The target is a tellurium resistance protein from Streptomyces, possibly a single domain of it.

Target sequence: MTAAAPRVTLTGRGALQANLNWRPGSGADLNLCCLATFTDGTPKVVQALGEDFGSLTAWPYIRLDHDDRTGDSSDGETLRVSLDRRDLFRRLLFFVYVYEGAADFRRLGATVTVTAPGGRAVRILLDDSPPGTTACAVALATPEGEGLALRREVRWFPARPDKTPHEQIDDAYGFGVEWTRMSKPPRR

Starting minibinder, 67 residues: NDDEEEEAERAYKRAQREFEMEFAALRKQRLDKKGGKLDDDDEEELRRIKAEMYIRFQKLFYLIGKR

Modelled complex:
Amino acid sequence: MTAAAPRVTLTGRGALQANLNWRPGSGADLNLCCLATFTDGTPKVVQALGEDFGSLTAWPYIRLDHDDRTGDSSDGETLRVSLDRRDLFRRLLFFVYVYEGAADFRRLGATVTVTAPGGRAVRILLDDSPPGTTACAVALATPEGEGLALRREVRWFPARPDKTPHEQIDDAYGFGVEWTRMSKPPRR
Amino acid sequence: NDDEEEEAERAYKRAQREFEMEFAALRKQRLDKKGGKLDDDDEEELRRIKAEMYIRFQKLFYLIGKR
């Protein structure tokens, strides 16, 4: 998907897959996340931090894979969304941010590939960030007909002292997550 | 958990202020070295340094969503 061709509708039964991959050996560690609102107004984040991996067979019907079937970090990170439950979603946003090892996306070759159950796939390149931008709202998905309409966003967010990537993106898109901050262990 | 959240928020704000001061000092040092003017290459480098600093402090904390 490009700025000139920014929209596609993805259909089928089963799971829609969003895969984030980037240059092996770059030293960068990126995280793939999903923000969602449901038709009842409930917001949700699916992400590795806080072990909010979700579920594909129970609410939120959005799941982040964590070292299970692939078992190989070279495959990047993968979110799955149940198209069988698309009637429950109001909208989804896939976003990516730098966890460590880079100051922007310029040389990472980062790519998000969204694949429908029937095999149709679209690719979104994340290679044109301004300097010092560490987060990207990648694509917005909304129910349409028998599938999800995917719109390319590729909206860049800078590193800020007063707001995390999560807060900046939620502020910009209005998902309305109630965020709670937690401390991590002092090491990594 | 309410005490943990409050402590994490206080620690985050303290770390945020520390990194802001550190970055301001770095920027001033480079500005002084350049005679009071920074060019586009300097500004780009400073943006990268800032991002690296903020990624480092953000790793000490994480956000979770409530249901």

The site centers on the target strand W179 to S183, with neighboring patches around V45, E100 and P161. The binder pairs a short strand with that strand and sets two helices alongside. All structures and outcomes here come from computation, with no laboratory measurement. Mutations are always in the binder, and each variant is compared with the parent sequence, the best design so far.

Does E20L+I55Y help or hurt? E20, in the first helix, rests on target P161; I55, in the second, sits against target V98, E100 and T134.

Prediction: It hurts badly. No reliable bound arrangement emerges. Tyrosine may be too bulky for position 55, though E20L could also be responsible.

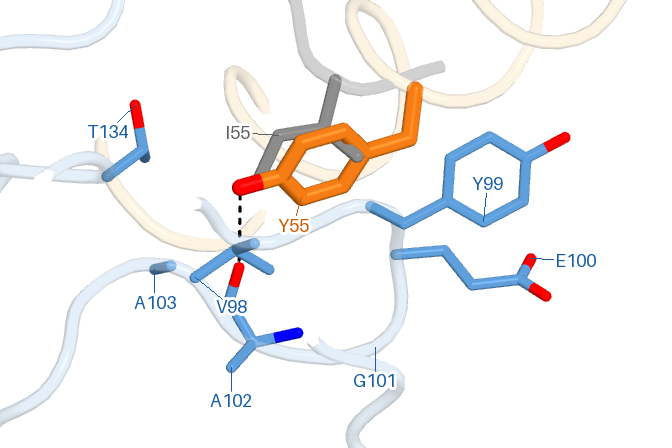
I55Y near target V98, E100 and T134, with the old side chain gray, the new one orange and target residues blue. The close-ups each come from a single predicted structure, whose polar contacts are dashed; the description keeps to bonds found in a majority of the models.

How does E5L+R67Y compare with the parent sequence? E5, in the first helix, touches target T180, while the terminal R67 grazes target K44.

Prediction: It probably underperforms. L5 adds contact with target M182, but Y67 finds no lasting partner, and binder F61 and I64 lose packing against target R181 and T180. A looser strand may explain the decline.

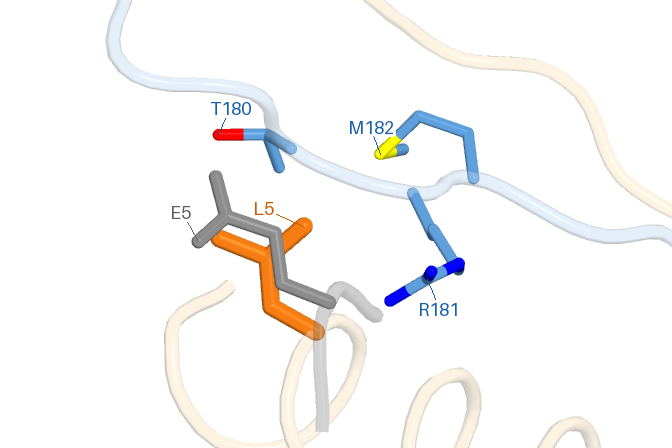
E5L beside target T180, R181 and M182.

What does L63I+I64R do to binding? On the binder strand, L63 nestles among target T164, H166, E167, W179 and R181, and I64 lies against target T180 and M182.

Prediction: It strengthens binding, and both mutations carry forward. Both positions keep their backbone hydrogen bonds despite shedding some packing, while binder Y12 and F19 gain contacts with target P161. Isoleucine's preference for strands may help at 63, but the two effects cannot be separated.

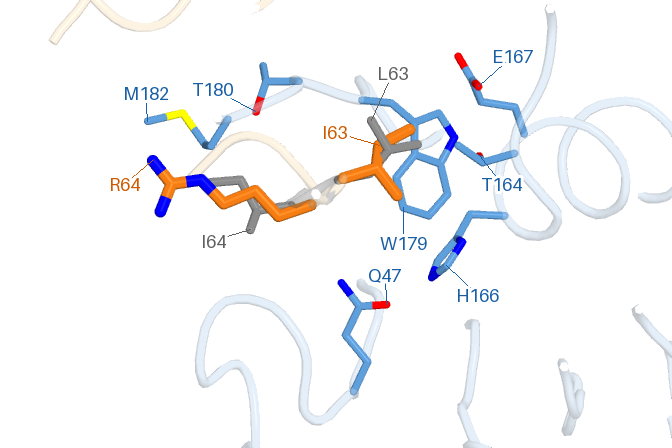
L63I+I64R among target Q47, H166, W179, T180 and M182.

Does E5M+F61L retain, exceed or fall short of the parent sequence's binding? E5 and the strand residue F61 only brush the target around M182.

Prediction: It falls far short, with no dependable docking. Such light contacts do not explain so large a loss.

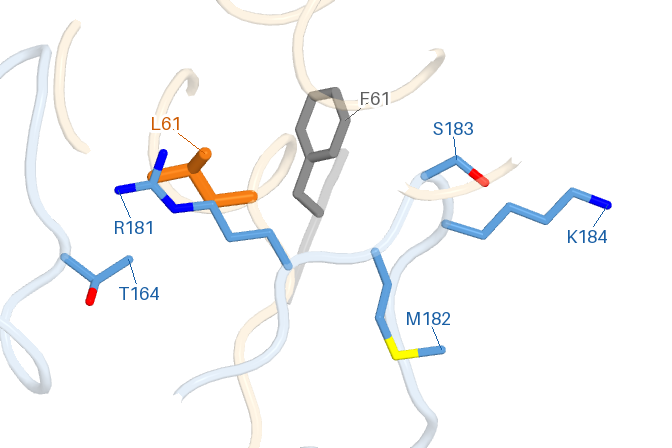
F61L near target M182, S183 and K184.

Is R30F+Y62A a help or a hindrance? R30, in the first helix, has no stable target partner. Y62, on the strand, lies against target L49, G50, M182 and K184.

Prediction: A hindrance. F30 makes no lasting contact either. A62 keeps the backbone hydrogen bond to target M182 but packs only against L49, suggesting that the missing ring matters.

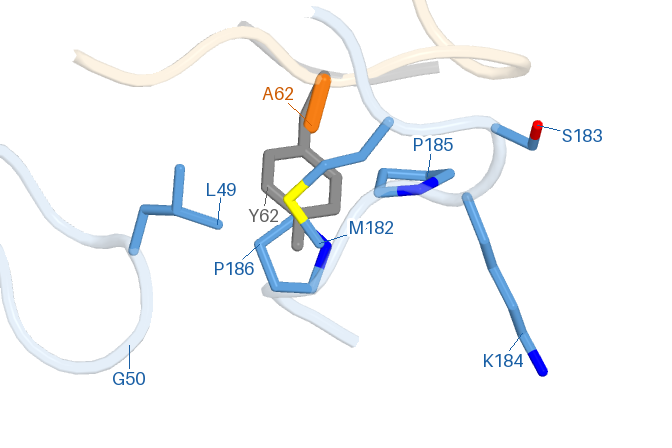
Y62A beside target L49, G50, M182 and K184.

How does K59R+G65S fare against the parent sequence? K59, in the second helix, forms a salt bridge with target E100. G65, on the strand, skims target V45 and V177 to W179.

Prediction: It probably does worse. R59 keeps the bridge and S65 makes only glancing contacts, while binder K66 loses its salt bridge to target E178. That loss may contribute.

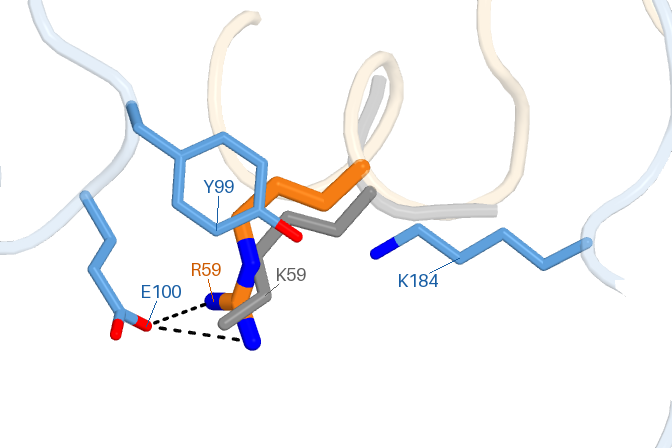
K59R near target Y99, E100 and K184.

What happens to binding with Y62W+R67A? Y62 covers the target patch around L49 and M182. In this parent sequence, R67 lies near target K44, hydrogen bonds to G50's backbone and pairs with D52.

Prediction: Binding weakens. W62 keeps target L49 but trades its other packing for P185 and P186, and A67 loses the arginine's contacts. Either a poorer ring fit or the missing salt bridge could account for it.

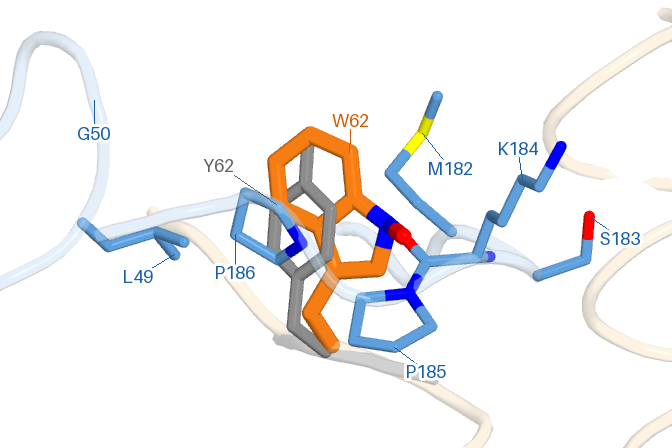
Y62W among target L49, M182, P185 and P186.

Does I55H+I63T match, beat or trail the parent sequence? I55 touches target V98 and E100; I63 sits among target T164, H166, E167 and W179.

Prediction: It trails by a wide margin, and the binder cannot be placed with confidence. Making two nonpolar packing residues more polar plausibly makes them costlier to bury.

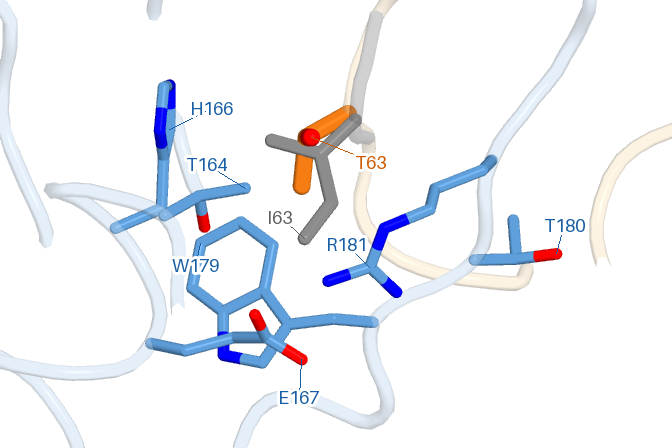
I63T among target T164, H166, E167 and W179.

Does Q16A+R47A help or hurt? Q16, in the first helix, contacts target P161 and D162. R47, in the second, just reaches target P131 and G132.

Prediction: It helps, and both alanines are kept. A16 still touches target P161, and A47 settles against P131. Small, helix-favoring side chains may suit these positions beside target loops.

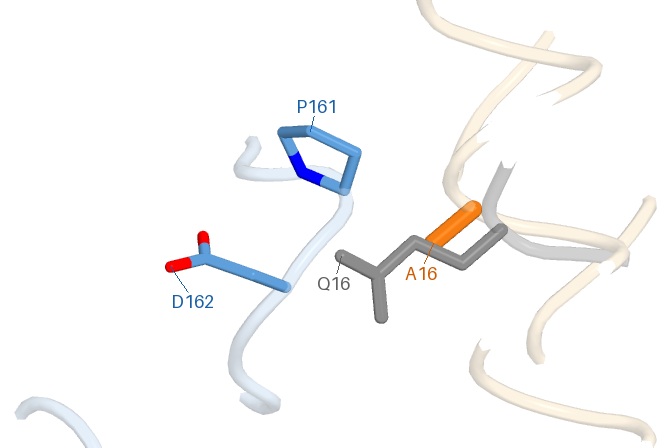
Q16A beside target P161 and D162.

How does R48E+G65Q measure up to the parent sequence? R48, in the second helix, touches target A103 and pairs with D104, but lies near the positive R106. G65 has no side chain to offer nearby target V45 and V177.

Prediction: It probably outperforms it and becomes the new parent sequence. E48 forms a salt bridge with target R106, though it sits near the negative D104. Q65 hydrogen bonds to the backbone of target P43 and V45 and leans on K44 and V177. Either change could supply the gain.

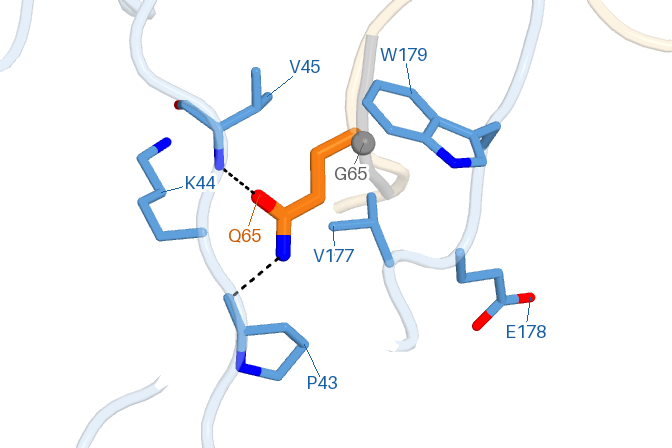
G65Q among target P43, K44, V45 and V177.

What does L60R+R64I do to binding? L60, ending the second helix, makes a backbone hydrogen bond with target K184. R64 makes one with target T180 and touches M182.

Prediction: It weakens binding. Both bonds survive, and I64 adds packing against target L49 and T180, while binder Y54 shifts from target P165 to P161. The contacts give no clear cause.

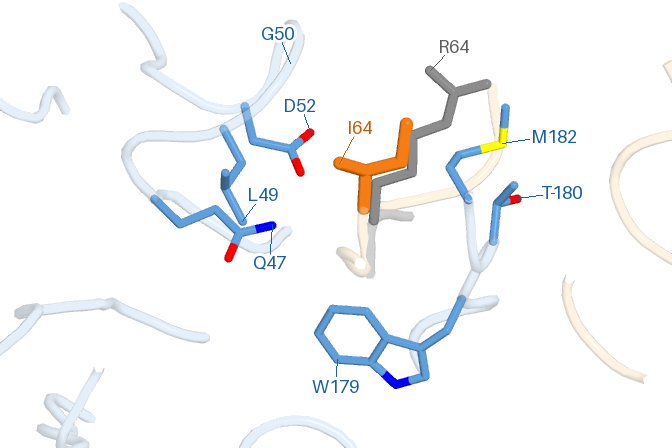
R64I near target L49, T180 and M182.

Does Y54V+Q58D retain, exceed or fall short of the parent sequence's binding? In the second helix, Y54 rests on target A159, R160 and P165 and hydrogen bonds to K163's backbone. Q58 grazes target K163 and T164.

Prediction: It roughly retains it, and the parent sequence stays. V54 contacts target A159 to P161, and D58 remains peripheral. Binder Y12 gains hydrogen bonds to the backbone of target P161 and K163, perhaps compensating for the lost tyrosine.

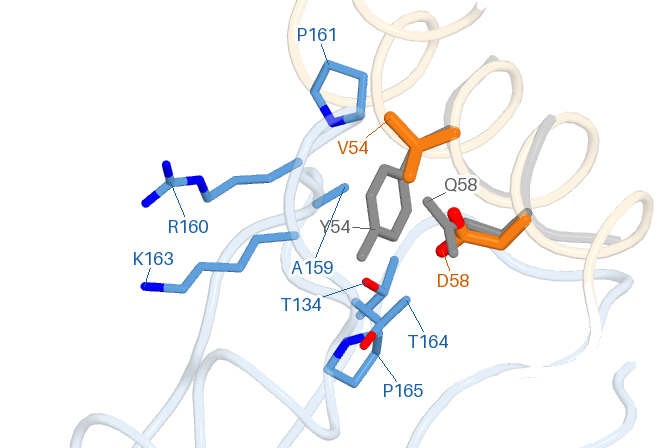
Y54V+Q58D beside target A159, R160, P161, K163 and P165.

Is the double reversion E48R+R64I helpful or harmful? E48 pairs with target R106, and R64 lies along target T180 and M182.

Prediction: Harmful. I64 keeps the backbone bond, but R48 puts a positive charge beside target R106. Replacing attraction with repulsion is a likely contributor.

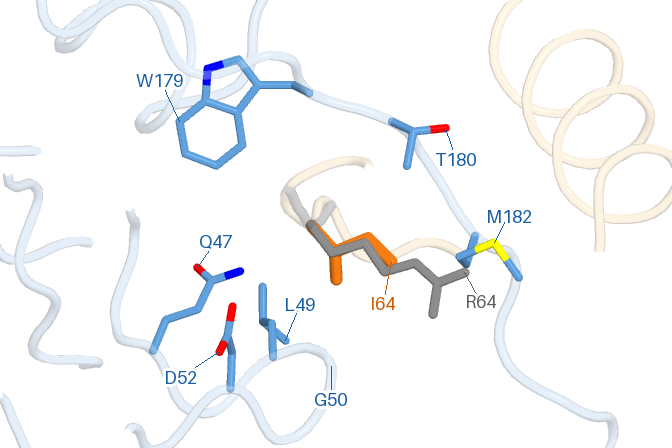
R64I alongside target W179, T180 and M182.

How does K59A+R64I compare with the parent sequence? K59 touches target Y99, pairs with E100 and makes a backbone hydrogen bond to K184. R64 contacts target T180 and M182.

Prediction: It probably underperforms. I64 packs against target T180 and M182, while A59 merely brushes K184. The lost salt bridge may matter, but every variant restoring I64 does worse, so that mutation is also suspect, though never tested alone.

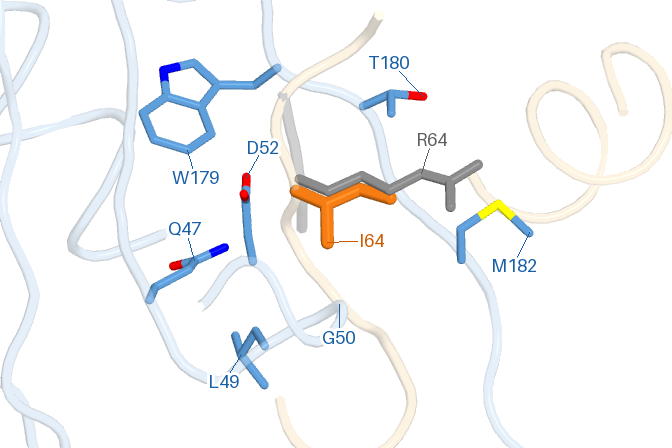
R64I with target Q47, T180 and M182 nearby.

What effect does A47N+Q65E have on binding? A47 touches target P131, and Q65 hydrogen bonds to the backbone of target P43 and V45.

Prediction: It weakens binding sharply. N47 keeps its contact, and E65 gains a salt bridge with target K44 but loses both hydrogen bonds. A likely reason is that glutamate, unlike glutamine, cannot donate side-chain hydrogen bonds to backbone carbonyls, although A47N may contribute.

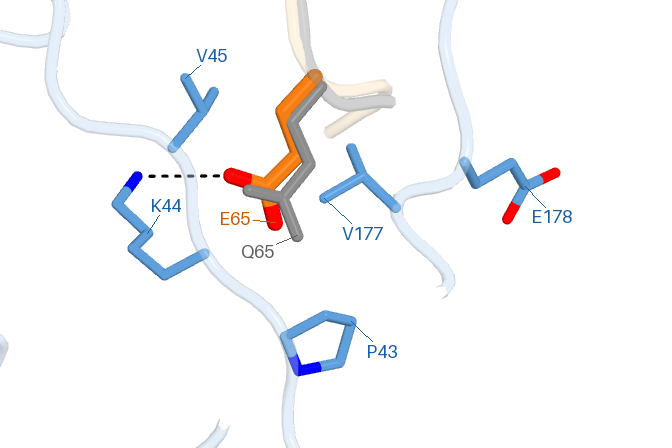
Q65E among target P43, K44, V45 and V177.

The best design overall carries Q16A+R47A+R48E+L63I+I64R+G65Q. It is predicted to bind far better than the start, with a confidently modelled interface.

Final sequence: NDDEEEEAERAYKRAAREFEMEFAALRKQRLDKKGGKLDDDDEEELAEIKAEMYIRFQKLFYIRQKR

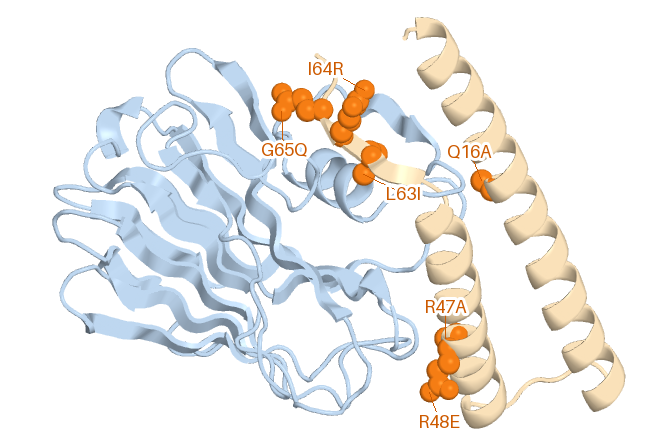
The final complex, with the target pale blue, the binder pale orange and side chains that differ from the start as orange spheres.

The predictions favor a binder whose residues 60, 62, 64 and 66 pair backbone to backbone with target K184, M182, T180 and E178. Since mutations come in pairs, individual side-chain preferences are inferences. Along the binder strand, they point to tyrosine at 62 against target L49 and M182, isoleucine at 63 beside target W179, arginine over isoleucine at 64, and glutamine at 65 to reach the backbone of target P43 and V45.

On the binder helices, the predictions favor alanine at 16 and 47, an acid at 48 facing target R106, a compact nonpolar residue at 55, and lysine at 59 facing target E100. Positions 54 and 58 appear more tolerant. They disfavor bulky or polar rings at 55, alanine or tryptophan at 62, a polar residue at 63 and an acid at 65. Light contact is no guarantee that a position is free to change, so binder E5, F61 and R67 are best kept.